User: Which surface of this phage-related protein from Clostridia does the minibinder cover?

Target: MEDKICISINNKKFNKENEKTKEAIYKALNKLCELILQFEENGQPFERIFNNEAIKYDVFDNNFYTYKFRYADNTQLRILYHFVREKDKIIIELHQYAVKRRNNKSYIEAFEKYVKNYNK

Starting binder: QSARERRREFERLARLLTRLGLVRVFPRPGATGDDEDAPDYNVFVEPRDPDADDDERHFHLFARVSRREALEALREVYREMLQ

Backbone model:
């Protein structure tokens, strides 16, 4: 039986988000999951999958990663996700997201603050 | 219950359940749709959990499924919705 992937969206603003941004988030999660499964299918040890820059852009404490998803010219979505591996399933927890425009890196400080507060 | 009828039902259920926020259906890269048994789809399904916190969304991913398998998943979501 194939491993099950479960998605958790642990972000209170998601349900009230505009539909274009929600669609981008679903597309990003779908692509991320495809990449994870592709690496697993190719025999990569699961723990080493997250050493691949196609799946992660930055690494934060406590197994938080960012994923960069381009969904329009010059417009990128950054998601901050937490990864949990259980015996028979993979859990991807989306915690934060940001729409990045050229020359705007304010999401990095926000994600760092979130991760630091998450532990407390 | 021809292949054409299954395809039409799949398309109708996918539209309905997506509009209701219960599923998201994605064709995989390179999917042609010509073979209903090819692994052409990823389907996100929100499981029913009446005790779930409204501030969190949870989905089960049926990855790399055929249209036939996806249709069965959509039928199950639809039946649970009617309960």
């Amino acid at each position: 039986m194939e491993d099950k992937i479960c998605i958790s969206i642990n972000n209170k603003k998601f349900n009230k988000e505009n539909e274009k941004t929600k669609e981008a988030i679903y597309k990003a999660l779908n692509k991320l999951c495809e990449l994870i499964l592709q690496f697993e299918e190719n025999g990569q040890p699961f723990e080493r999958i997250f050493n691949n820059e196609a799946i992660k852009y930055d690494v934060f404490d406590n197994n938080f990663y960012t994923y960069k998803f381009r969904y329009a010219d010059n417009t990128q979505l950054r998601i901050l996700y937490h990864f949990v591996r259980e015996k028979d399933k993979i859990i991807i927890e989306l915690h934060q997201y940001a729409v990045k425009r050229r020359n705007n890196k304010s999401y990095i400080e926000a994600f760092e603050k979130y991760v630091k507060n998450y532990n407390k | 219950q021809s292949a054409r009828e299954r395809r039409r039902e799949f398309e109708r259920l996918a539209r309905l359940l997506t509009r209701l926020g219960l599923v998201r259906v994605f064709p995989r890269p390179g999917a042609t749709g010509d073979d209903e048994d090819a692994p052409d789809y990823n389907v996100f399904v929100e499981p029913r959990d009446p005790d779930a916190d409204d501030d969190e969304r949870h989905f089960h991913l049926f990855a790399r499924v055929s249209r036939r398998e996806a249709l069965e998943a959509l039928r199950e979501v639809y039946r649970e919705m009617l309960q």

Model: It covers a helix bearing target Y26, N30 and E34, the neighbouring strand from I5 to I9, and the loop that follows that strand. The binder meets them with its own strands and loops. All structures and binding outcomes here are computational estimates, with no measurement behind them.

User: What does E56->D do to the binder?

Model: This variant performs about like its parent, the starting design, in silico. Binder loop residue E56 rests against target N10, whereas the shorter aspartate finds no lasting partner. The pose shifts and some backbone pairing goes, while binder F59 gains target F14. The change is not kept.

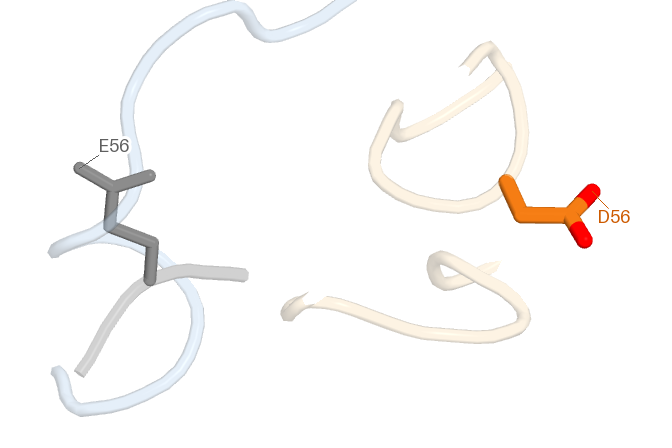
E56->D with the old binder laid onto the new pose, old side chain gray and new orange; target residues, otherwise blue, are too distant to appear. Throughout, dashed lines are the polar contacts of just the one model drawn; the text goes by what most predictions agree on, which may be fewer bonds.

User: And F26->H + A63->H?

Model: The pair is predicted to destabilize the complex severely. Binder F26 lies against target Y26, K27 and N30, while binder A63 grazes target L37. No reliable pose emerges with the histidines. Lost hydrophobic packing or new crowding could be responsible.

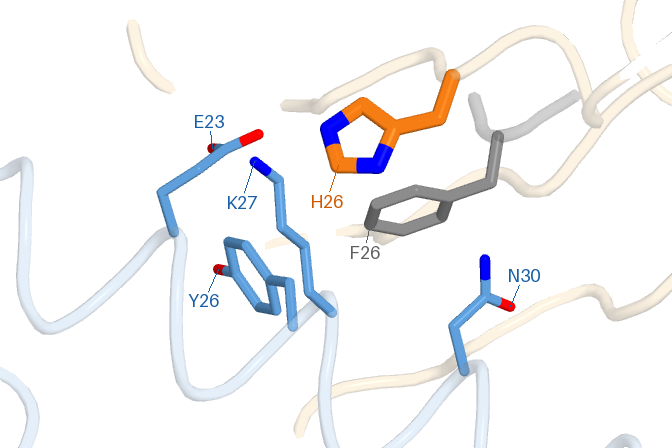
F26->H beside target E23, Y26, K27 and N30.

User: What about R24->L + L61->A?

Model: This variant is expected to be a much weaker binder, and its placement is uncertain. Leucine cannot keep the salt bridges from binder R24 to target E19 and E23, and alanine offers less than binder L61 to target I5 and C33. Either loss might matter.

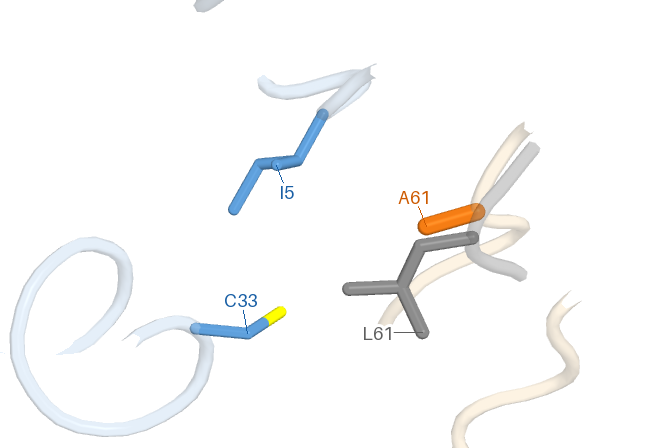
L61->A near target I5 and C33.

User: How does F44->Y fare?

Model: It underperforms badly in silico, without a dependable pose. F44, on the binder's second strand, nestles among target I7, L29 and N30. The added hydroxyl probably lacks room or a hydrogen-bond partner in this largely nonpolar spot.

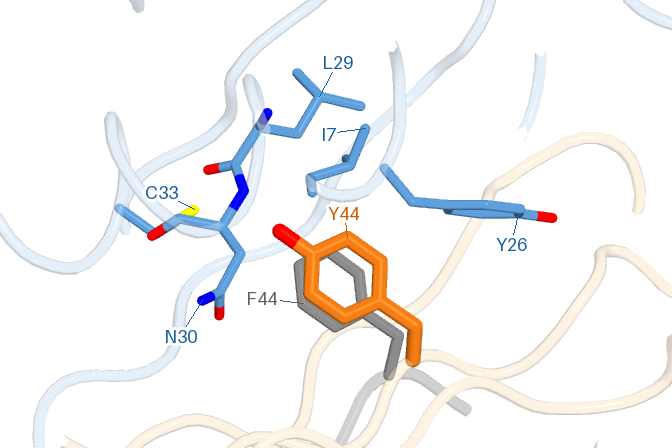
F44->Y among target I7, Y26, L29, N30 and C33.

User: What happens with N42->Y + R57->M?

Model: Much weaker binding is predicted. Binder N42 hydrogen-bonds to target N30 and E34, and binder loop residue R57 to target I9 and N15. Tyrosine may be too bulky, and methionine lacks arginine's polar tip, but the variant's contacts are unresolved and neither change is isolated.

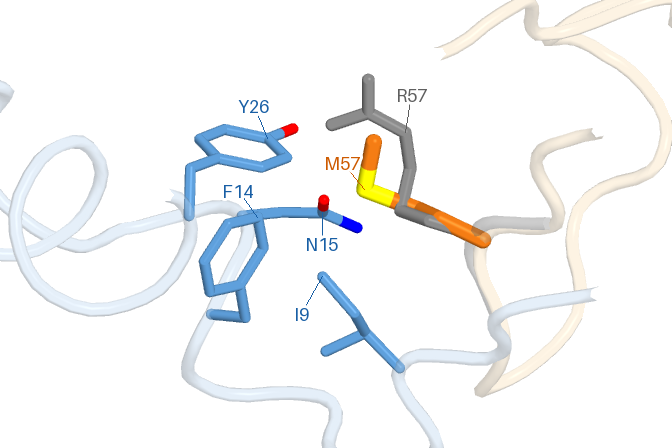
R57->M with target I9, F14, N15 and Y26.

User: And N42->S + F44->S?

Model: Together they are predicted to destabilize the complex greatly, leaving no clear pose. Serines on the binder's second strand probably fall short of target N30 and E34 and leave target I7 and L29 uncovered.

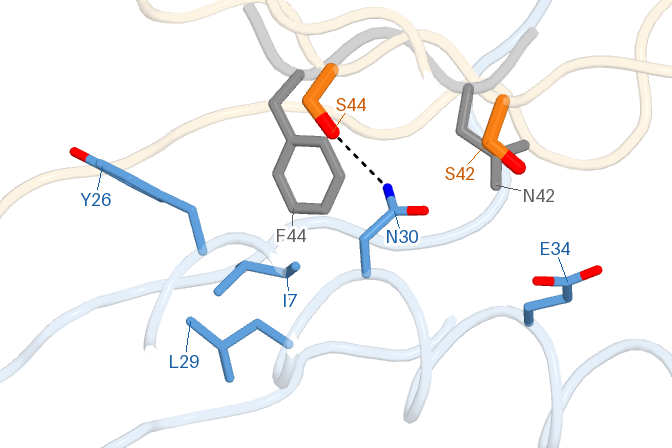
N42->S + F44->S facing target I7, Y26, L29, N30 and E34.

User: What does F26->D do?

Model: The variant underperforms by a wide margin in silico and cannot be placed reliably. A small charged group on the binder's first strand is presumably a poor substitute for a ring spanning target Y26, K27 and N30.

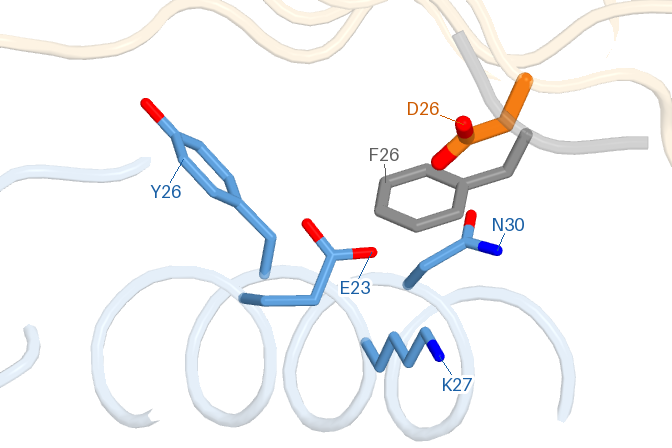
F26->D beside target E23, Y26, K27 and N30.

User: How about E56->D + F59->R?

Model: Expected binding is about unchanged, so the parent stays. Like binder F59, the arginine pairs with the backbone of target I7 and touches target I9, but it hydrogen-bonds to target N15 and Y26 where the ring simply leaned on Y26. Binder D56 again loses target N10, and some backbone pairing goes elsewhere. This loop appears tolerant.

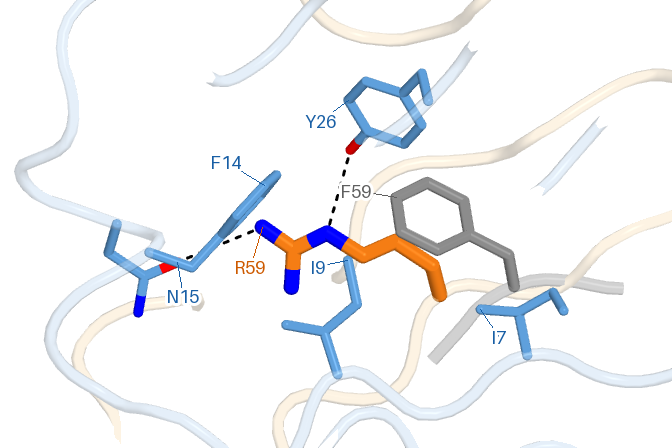
F59->R with target I7, I9, F14, N15 and Y26.

User: And F26->T?

Model: This is expected to be a far weaker binder, with no trustworthy pose. Threonine suits a strand, but is probably too small to replace the ring's coverage of target Y26, K27 and N30.

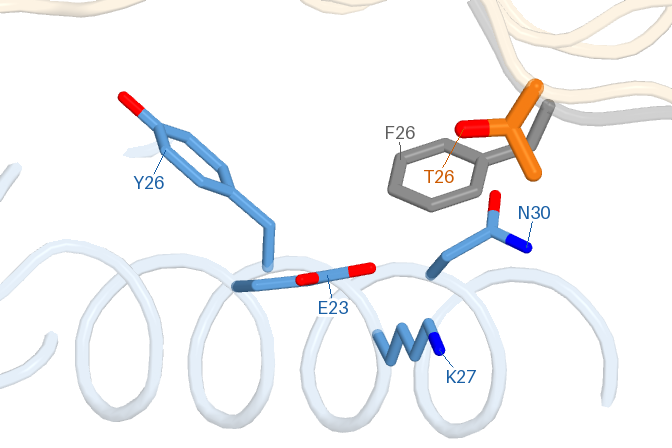
F26->T near target E23, Y26, K27 and N30.

User: What about F26->W?

Model: It underperforms heavily in silico, and its position is unresolved. Tryptophan remains aromatic, so the patch around target Y26 and N30 seems to select for phenylalanine's size and shape too.

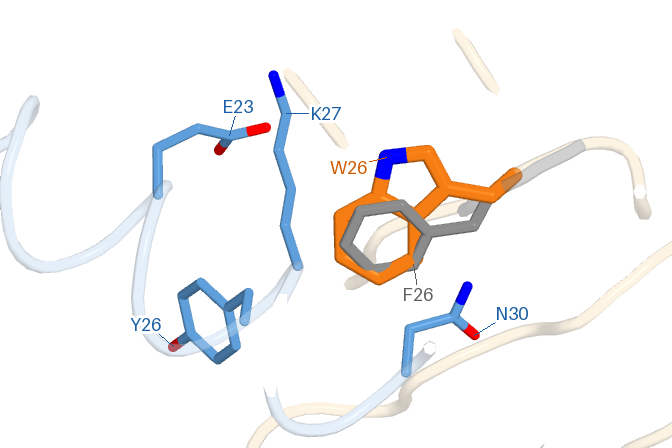
F26->W facing target E23, Y26, K27 and N30.

User: What comes of R24->P + L61->P?

Model: The prolines are predicted to destabilize the complex sharply, and no credible pose remains. Proline cannot reproduce binder R24's salt bridges, and lacks the amide hydrogen available to binder L61, whose backbone pairs with target I5. Both binder strands may also distort.

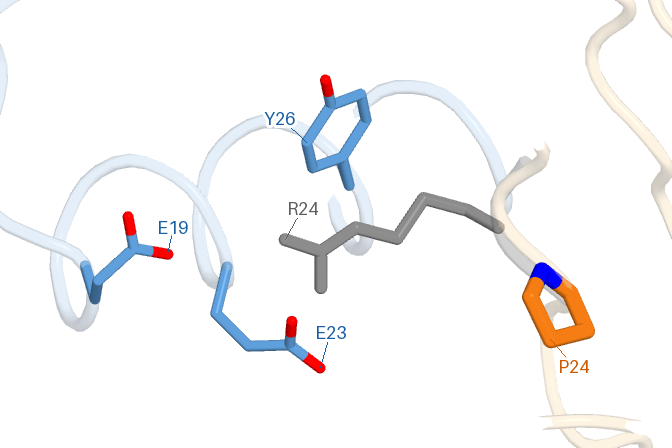
R24->P laid onto the parent's pose, with target E19, E23 and Y26.

User: And N42->D?

Model: A much weaker binder is expected, with uncertain placement. Aspartate is about asparagine's size, but gives up the amide that bonds to target N30 and E34. Its charge probably repels that glutamate as well.

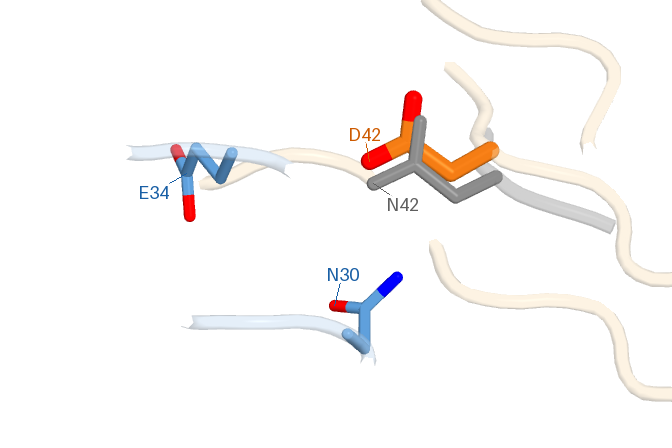
N42->D beside target N30 and E34.

User: How does R24->G compare?

Model: It underperforms in silico. Glycine loses the salt bridges to target E19 and E23 and the contact with target Y26, suggesting that a long, positive side chain helps at this acidic patch. The starting design remains the parent.

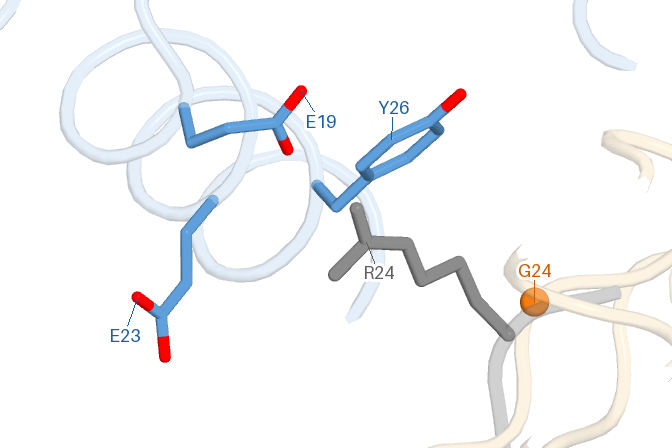
R24->G near target E19, E23 and Y26.

User: What does H58->L do?

Model: It outperforms the parent in silico and is carried forward. Binder H58 only brushes target I7 and S8, and leucine adds just a light touch on target I9, so direct contacts hardly explain the gain. The pose shifts, however: binder P29 meets target E34, and binder R64 forms a salt bridge with target E40. Binder F59 gives up target Y26 and its backbone bond to target I7. Leucine may favor a different arrangement of the loop.

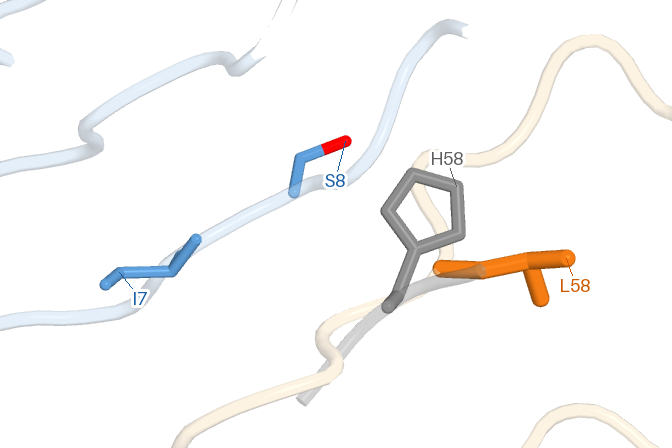
H58->L alongside target I7 and S8.

User: What about L61->A on this parent?

Model: It is predicted to stabilize the complex and is also kept. In the shifted pose, binder L61 pairs with the backbone of target I7 and touches target I7 and C33. Alanine loses only C33, while binder P47 gains target I9 and N15, and binder F62 gains target C6. The smaller side chain may let the surfaces settle together. Its earlier appearance involved both R24->L and a different parent, either of which could explain the contrast.

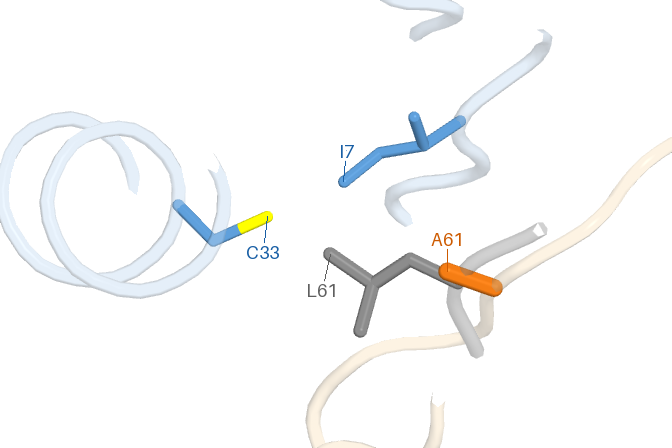
L61->A near target I7 and C33.

User: And H60->L?

Model: This variant is expected to be a weaker binder, so histidine stays. Binder H60 hydrogen-bonds to the backbone of target I7 and I9 and lies against target S8 and I9. Leucine merely grazes I7, and binder P47 and F59 lose contacts too. The polar ring probably helps hold the loop along the target strand.

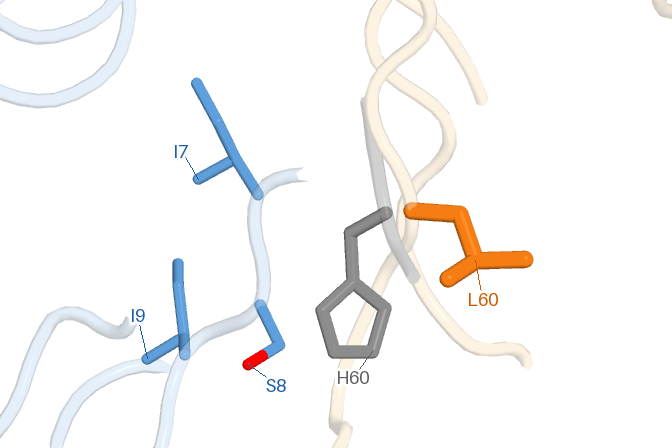
H60->L with target I7, S8 and I9.

User: How does E56->D + F59->N fare?

Model: It outperforms the parent in silico, and both changes are kept. Binder F59 rests on target C6 and I91 in this parent; asparagine retains C6 and hydrogen-bonds to the backbone of target I7. Binder D56 lightly touches target S8, N10 and E93, where E56 has no stable contact. Binder F62 and A63 lose contacts. The new hydrogen bond may outweigh those losses, but neither change is isolated on this parent.

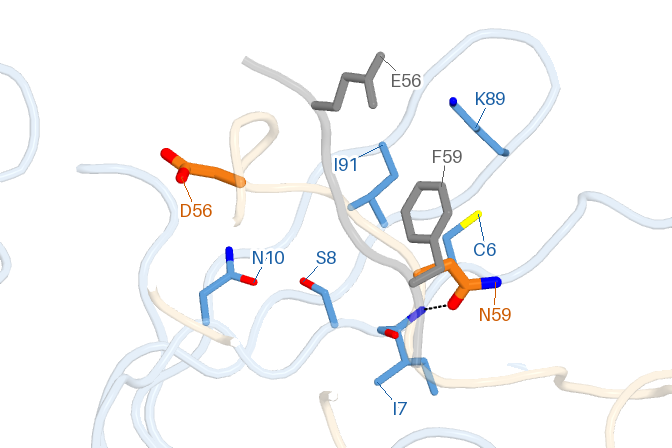
E56->D + F59->N with target C6, I7, S8, N10, K89 and I91.

User: Which design is best overall, and what does this target want?

Model: The design carrying E56->D + H58->L + F59->N + L61->A is best, and is expected to be a far stronger binder than the start, with a confidently modelled interface.

Final binder: QSARERRREFERLARLLTRLGLVRVFPRPGATGDDEDAPDYNVFVEPRDPDADDDDRLNHAFARVSRREALEALREVYREMLQ

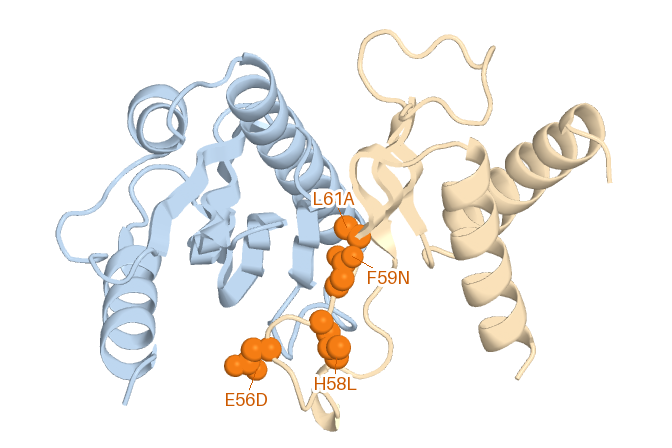
The final complex, target pale blue and binder pale orange, with side chains that differ from the start as orange spheres.

Against the target helix, the predictions favor closely fitted side chains. Binder F26 covers target Y26, K27 and N30, and binder F44 sits between target I7 and the helix. The neutral amide of binder N42 bonds to target N30 and E34. Around them, binder R24, R28 and R64 supply positive charge to target glutamates.

Along the target strand, they favor polar residues that bond to its backbone, binder H60 and probably N59 (alongside D56), with leucine at binder position 58 and, in that setting, a small alanine at 61.

They argue against smaller, more polar or bulkier replacements for binder F26, a hydroxyl on F44, a negative charge at 42, removing the side chain at 24, and leucine at 60. Prolines in the binder's contacting strands also look unfavorable, though they appear only as a pair.